Interviewer: The target is the Flp pilus assembly protein TadD from Granulicella aggregans, possibly a single domain of it: MAEGNASRAAELFEQVLAARPGDVEAAHGLIRALVDSGRVDEALARTQQLIEREPDDVLAVTRLSMIYQQKGMITEAEAAAARAKILGWKMELRGGPVAKTDL

The starting binder is a nanobody of 124 residues: QVQLQESGGGLVQAGGSLRLSCAASGRTSSIFAMGWFRQAPGKEREFVATVRIFSGSTVYADFVKGRFTLSRDNAKNMVYLQMNSLKPEDTAVYYCGADVVLRGDYGPEGYDYWGQGTQVTVSS

Here is the predicted structure of the unmutated complex.
Amino acid sequence: MAEGNASRAAELFEQVLAARPGDVEAAHGLIRALVDSGRVDEALARTQQLIEREPDDVLAVTRLSMIYQQKGMITEAEAAAARAKILGWKMELRGGPVAKTDL
Amino acid sequence: QVQLQESGGGLVQAGGSLRLSCAASGRTSSIFAMGWFRQAPGKEREFVATVRIFSGSTVYADFVKGRFTLSRDNAKNMVYLQMNSLKPEDTAVYYCGADVVLRGDYGPEGYDYWGQGTQVTVSS
Repeated sequence: MAEGNASRAAELFEQVLAARPGDVEAAHGLIRALVDSGRVDEALARTQQLIEREPDDVLAVTRLSMIYQQKGMITEAEAAAARAKILGWKMELRGGPVAKTDL
Repeated sequence: QVQLQESGGGLVQAGGSLRLSCAASGRTSSIFAMGWFRQAPGKEREFVATVRIFSGSTVYADFVKGRFTLSRDNAKNMVYLQMNSLKPEDTAVYYCGADVVLRGDYGPEGYDYWGQGTQVTVSS
């Protein structure tokens, strides 16, 4: 598997975030790279930081649930999964970015 | 698992001050936010204040009106509620809660772990 590529990807995203700390796409890229390289505790911390800035980011909350599950934190994983479901449901009701219509 | 232990409650005259403490232990790395709630007899548990562990950002219920100050000591996994200018209406059991997801609402349903509570009694 491409763990060497994941480690290099993490370094790249760290450099982007050093220059642009609020870059949400780079934050997601970093979190994925950390998970893929087995750096789960770092992935948890970065996911928490992203969610603090972007509390309605369904993908970030979904990643949080997956990370909790990898760490054996089942109660926390279930709480995050339930939240992600609620967020996804709320976006559908508001006509989220893909389904947005004039209301 | 996260365990929460409140302390610092007691009896105080109106206009007085108390400082509540909440110690978190266990898997504290999961905590996004710690908050204080209160429950008077016959009433529902109501939000008082919350702090986000990473940013230190705080939110207070409207009734606080600058009388309470929430602070944190992340190295000790502690949050503190400094309560000044206390009124008889502040009489309640105060609970510490921990949020492991950051749900964005301030109701009790947004918190996953709770302490046993500490009594605050404000005499007129």

Numbering runs sequentially along each chain, not by an antibody scheme. How does the binder sit?

Designer: The structures and outcomes here are all predictions, with no experimental measurements behind them. All three binding loops meet a mostly helical surface. CDR1 lies against the target's Q48, I51, L64, Y68 and M73, and CDR2 against Q48 and E52. CDR3 stretches from I51 and E52 across Y68 to E76, A79, A80 and R83.

Interviewer: If we introduce R103K, should we expect the binder to improve?

Designer: No, expect a decline. The binder's R103, in CDR3, rests against the target's R83 and hydrogen-bonds to it through its backbone. With lysine there is no reliable placement of the binder. Positive charge alone seems insufficient, and arginine's flat guanidinium group may matter.

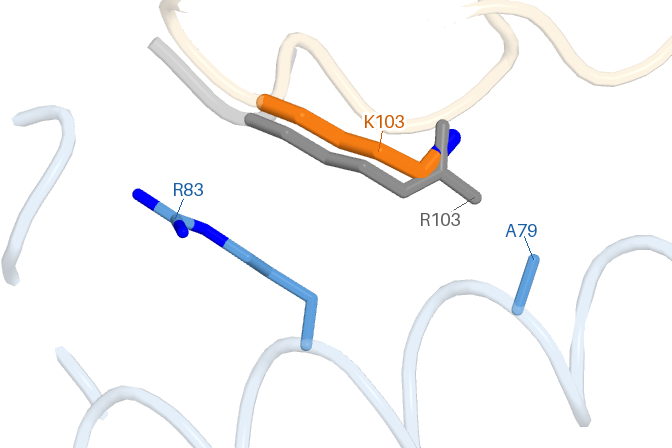
R103K, with the old side chain gray, the new one orange, and target residues A79 and R83 blue. Dashes in these pictures mark polar contacts in a single prediction; the description keeps to bonds found in a majority of the models.

Interviewer: Would you rate R103Y as positive, negative or null for affinity?

Designer: Strongly negative, by prediction. This mutant also lacks a dependable pose, so its contacts are unknown. A flat aromatic ring apparently cannot replace arginine against the target's R83.

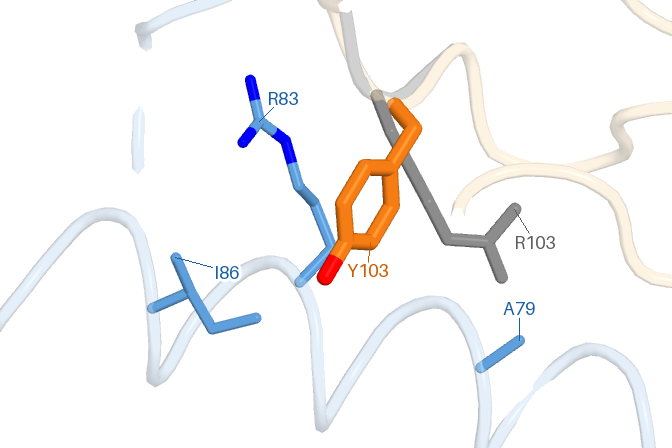
R103Y beside target residues A79, R83 and I86.

Interviewer: Is the R27K mutant a worse binder than the running best?

Designer: No, it is predicted to bind about the same. Either side chain at this CDR1 position leans on the target's M73, plausibly through its hydrocarbon stem. The binder's Q1 also picks up a contact with the target's E76, to no evident benefit. The starting design remains the running best.

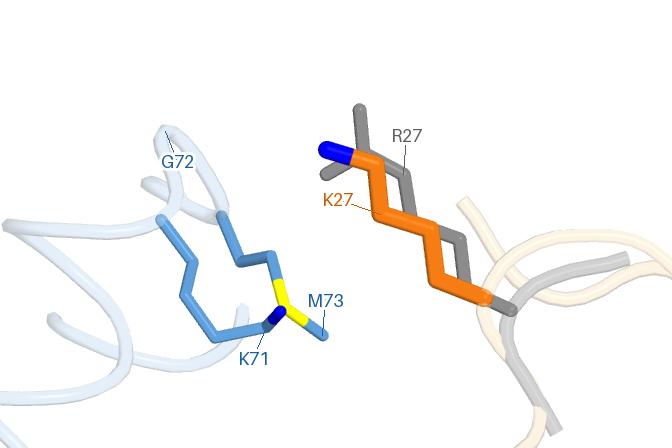
R27K beside target residues K71, G72 and M73.

Interviewer: Does F54W weaken or strengthen the association with the target?

Designer: It strengthens the modelled association. In CDR2, phenylalanine touches the target's Q48. Tryptophan spreads over A45, Q48, Q49 and E52 and hydrogen-bonds to Q48, while its backbone bonds to E52. A larger ring with an NH donor probably suits this polar helix face. The binder's R27 also gains a hydrogen bond to the target's G72 backbone, and the binder's F32 reaches the target's E52. This mutant becomes the running best.

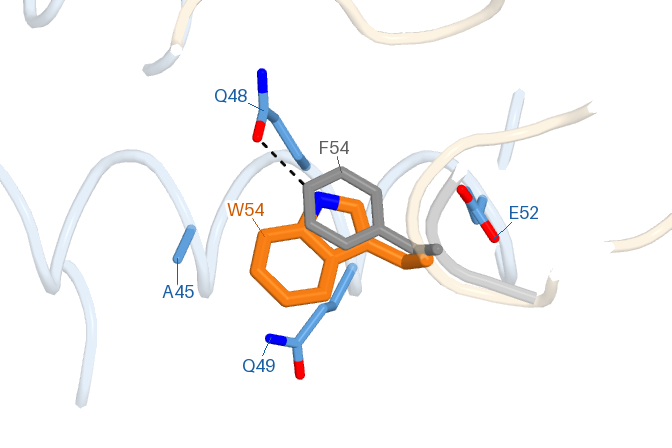
F54W beside target residues A45, Q48, Q49 and E52.

Interviewer: From there, is W54S worth pursuing for binding?

Designer: No, it is expected to bind far worse, and it has no trustworthy pose. Serine can form hydrogen bonds, but is presumably too small to cover the target's helix from A45 to E52. Tryptophan stays.

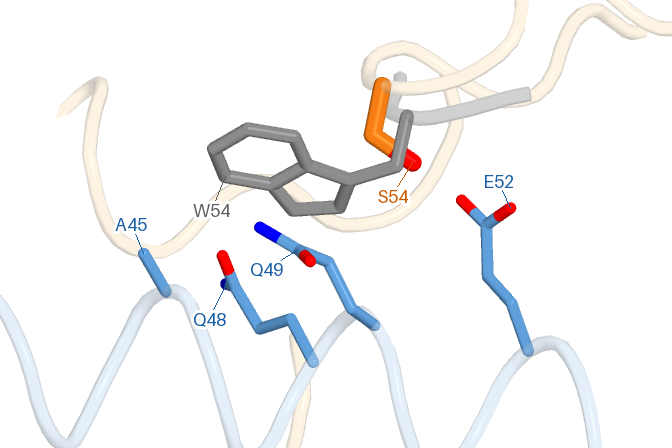
W54S laid onto the earlier design's pose, with target residues A45, Q48, Q49 and E52.

Interviewer: With the binder's W54 in place, can R103Y be regarded as beneficial for engaging the target?

Designer: No, it is predicted to be highly detrimental. Arginine has its packing and backbone hydrogen bond with the target's R83, while tyrosine again leaves the binder's position uncertain. The improved CDR2 does not seem to compensate.

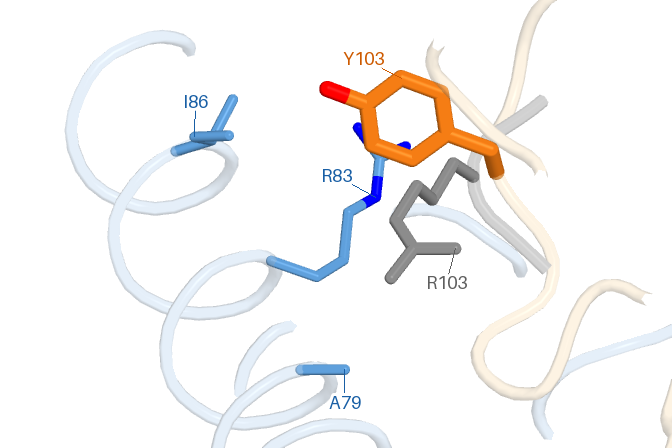
R103Y with target residues A79, R83 and I86.

Interviewer: Should we expect an improvement from D112F?

Designer: No, a decline is expected. The binder's D112, in CDR3, only grazes the target's A79. Phenylalanine settles against T75 and A79, but the backbone hydrogen bond from the binder's R103 to the target's R83 disappears. The ring may gain its contacts by disturbing the rest of the loop.

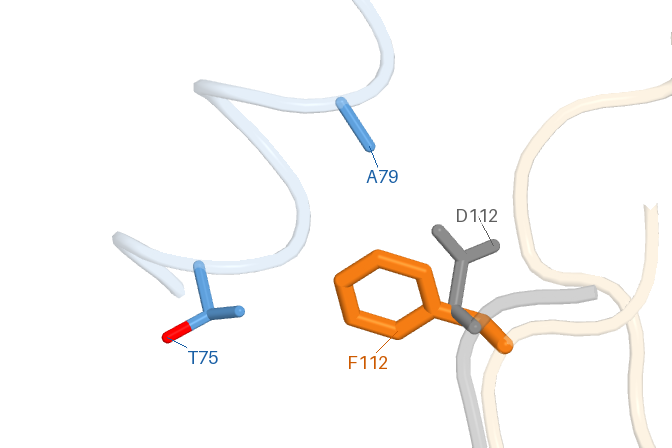
D112F beside target residues T75 and A79.

Interviewer: Is S30L positive, negative or null for affinity?

Designer: Negative, by a large predicted margin. The binder's S30, in CDR1, sits against the target's Y68 and hydrogen-bonds to it through its backbone. Leucine yields no reliable complex, perhaps because its bulk prevents that close approach.

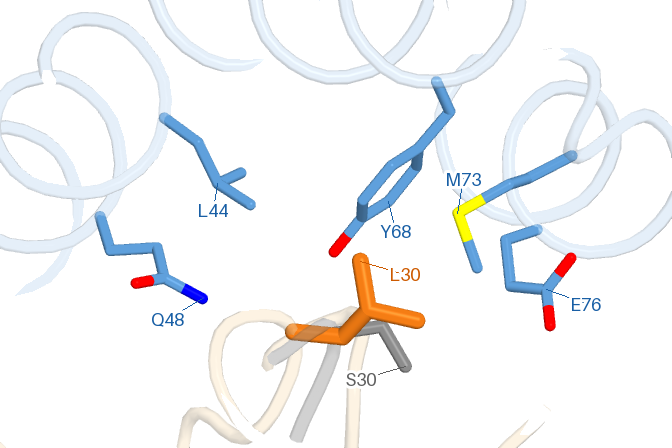
S30L among target residues L44, Q48, Y68, M73 and E76.

Interviewer: Does S30W make a worse binder than the running best?

Designer: Yes, the computed binding is far worse. Serine's fit against the target's Y68 gives way to an uncertain pose. Crowding is again a reasonable inference, since tryptophan is larger still.

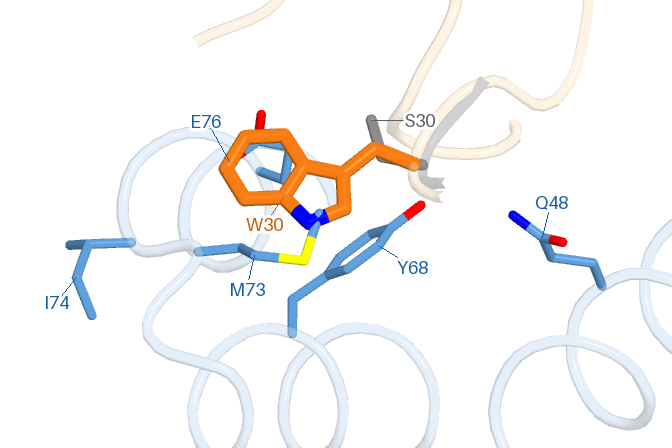
S30W laid onto the earlier design's pose, with target residues Q48, Y68, M73, I74 and E76.

Interviewer: Does L102G weaken or strengthen the association?

Designer: It is predicted to strengthen it greatly. Leucine in CDR3 presses on the target's I51 and E52, whereas glycine only brushes I51 and P55, so the contacts don't explain the gain. Removing the side chain may relieve crowding or let the loop bend more comfortably. L102G joins F54W in the running best.

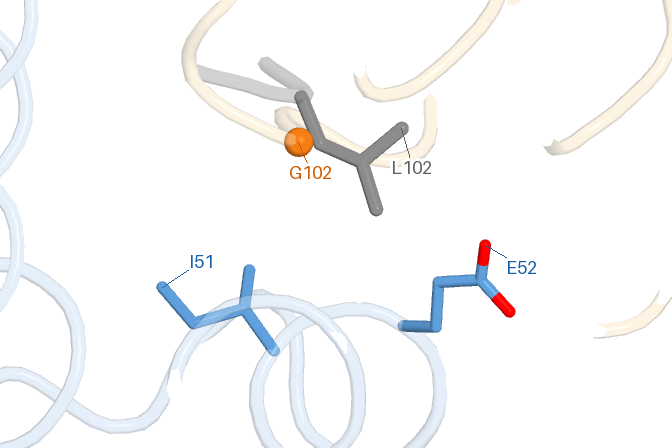
L102G beside target residues I51 and E52.

Interviewer: Is the F32L mutant worth pursuing?

Designer: Yes, it is expected to bind better. Phenylalanine in CDR1 contacts the target's Q48, I51, E52 and L64, and leucine keeps only Q48. Lost packing is no explanation in itself, though a smaller residue might let the neighboring loops seat more easily. F32L is carried forward too.

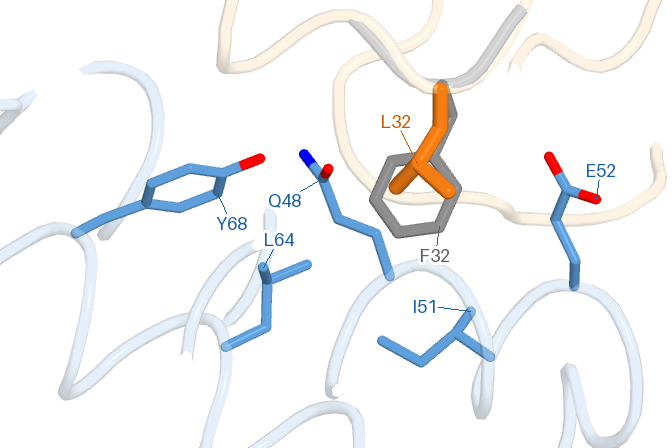
F32L among target residues Q48, I51, E52, L64 and Y68.

Interviewer: Can Y113G be considered beneficial for engagement?

Designer: No, it is predicted to be inconsequential. Tyrosine in CDR3 hydrogen-bonds to the target's E76, while glycine makes no lasting contact. The binder's R27 also loses its bond to the target's G72, and the binder's Q1 comes to touch the target's T75. The lost bonds appear dispensable or compensated. The running best keeps tyrosine.

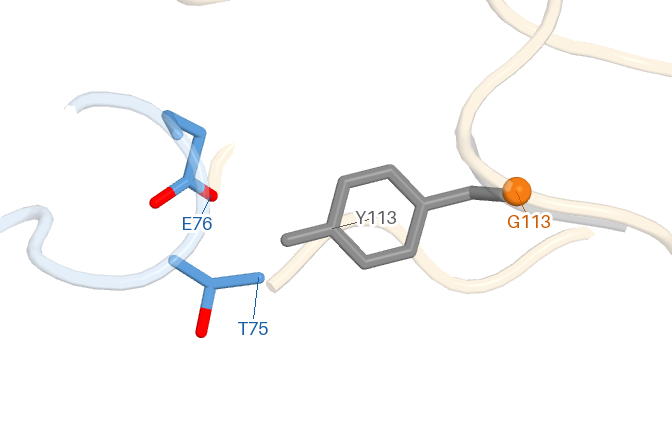
Y113G beside target residues T75 and E76.

Interviewer: If we introduce L32I, should the binder improve?

Designer: No, expect no meaningful change. Both residues rest on the target's Q48, and moving the branch in a hydrophobic side chain of the same size seems to matter little here. Leucine stays.

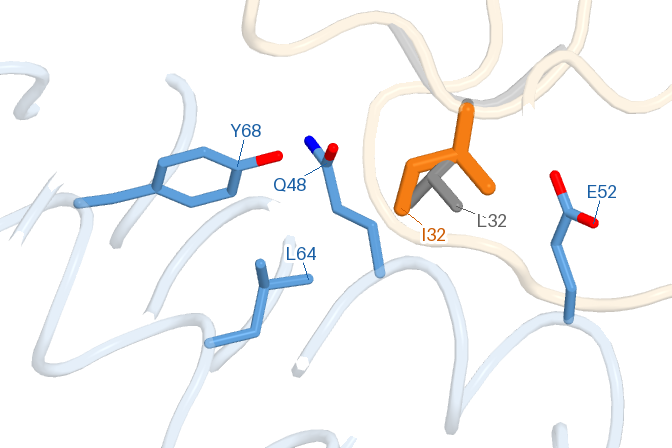
L32I among target residues Q48, E52, L64 and Y68.

Interviewer: How do you rate S30D for affinity: positive, negative or null?

Designer: Strongly negative, according to the prediction. Aspartate retains serine's packing and backbone hydrogen bond with the target's Y68 and adds contact with M73. But it puts a negative charge near the target's E76, and the binder's R27 loses its bond to the target's G72. Repulsion is the likely problem here, whereas size better accounts for the uncharged leucine and tryptophan.

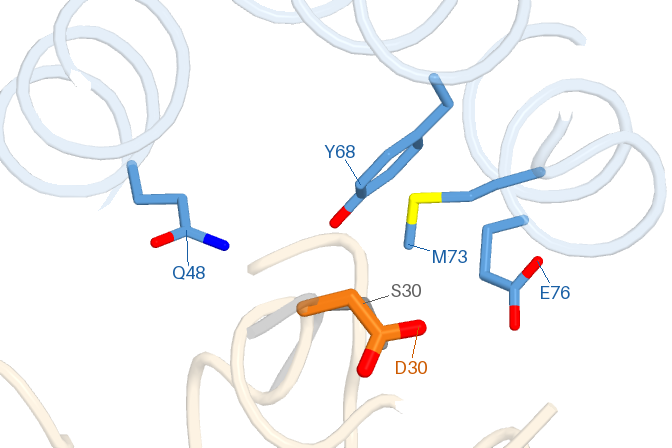
S30D among target residues Q48, Y68, M73 and E76.

Interviewer: Is the binder worse after L32N than the running best is?

Designer: No, its predicted binding is about the same. Asparagine keeps the contact with the target's Q48 and adds a hydrogen bond to E52, while the binder's S30 gains a backbone bond to the target's Q48. Those bonds may only repay the cost of taking polar groups out of water. The mutation is not kept.

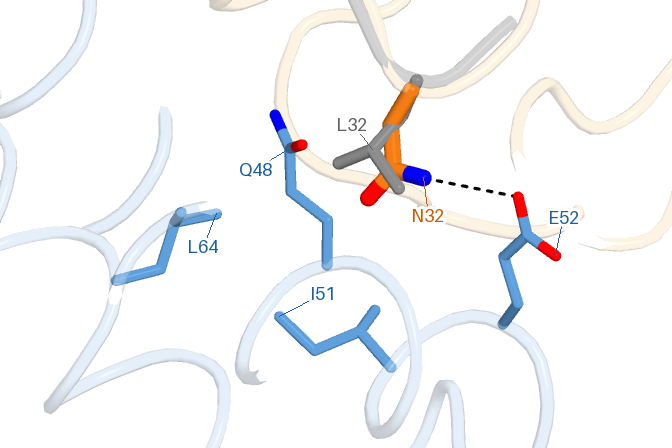
L32N among target residues Q48, I51, E52 and L64.

Interviewer: Does R52H weaken or strengthen the association?

Designer: It sharply weakens the modelled association. The binder's R52, in CDR2, lies along the target's E52 and hydrogen-bonds to that residue's backbone. With histidine, no convincing pose emerges. Being shorter and mostly uncharged, it may lose both the reach and the attraction to an acidic spot.

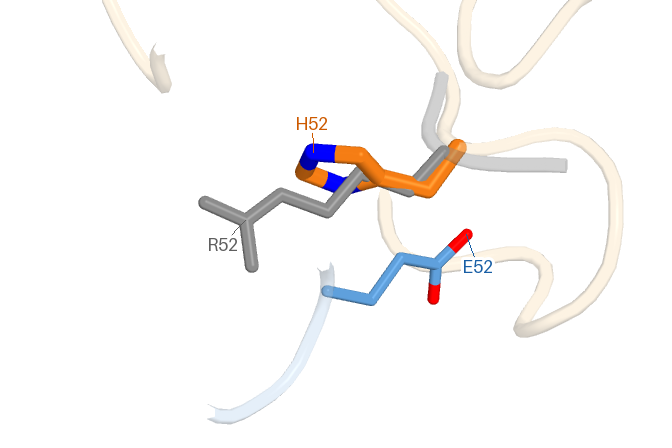
R52H laid onto the earlier design's pose, with target residue E52.

Interviewer: Which design is best overall?

Designer: The one carrying F32L, F54W and L102G. It is predicted to bind far better than the starting design, and its interface is modelled with confidence. Its sequence is: QVQLQESGGGLVQAGGSLRLSCAASGRTSSILAMGWFRQAPGKEREFVATVRIWSGSTVYADFVKGRFTLSRDNAKNMVYLQMNSLKPEDTAVYYCGADVVGRGDYGPEGYDYWGQGTQVTVSS

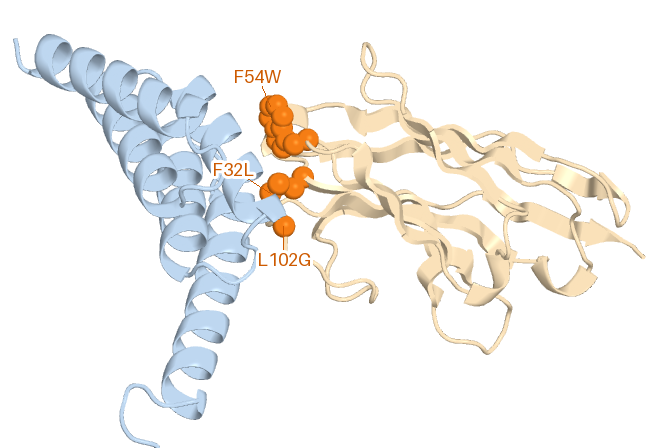
The whole final complex, with the target pale blue, the binder pale orange, and the side chains that differ from the start as orange spheres.

Interviewer: So what does this target want from a binder?

Designer: The predictions favor a hold on two neighboring areas. On the target's helix from A45 to E52, they favor tryptophan at binder position 54, for broad coverage with hydrogen bonding, and a long arginine at 52. The binder's I53 backbone and S55 add hydrogen bonds to the target's E52, and the binder's S29 backbone bonds to the target's Q48.

In the other area, the target's Y68 bonds to the backbones of the binder's S30 and V100, and small, uncharged serine is preferred at 30. The binder's V101 covers the target's A79, A80 and R83, though neither valine is varied. Arginine is favored at binder position 103, where it still lies against the target's R83 in the final design. Its backbone hydrogen bond is gone there, so that bond alone is unlikely to explain either its value or the D112F decline.

Less bulk is favored elsewhere in the binder: glycine at 102, and a medium side chain at 32, where leucine, isoleucine and asparagine fare alike. Position 27 tolerates lysine, and 113 tolerates glycine. The predictions argue against bulk or negative charge at 30, histidine at 52, serine at 54, lysine or tyrosine at 103, and phenylalanine at 112. They also caution against judging a mutation by its added contacts, since both F32L and L102G improve predicted binding while giving contacts up.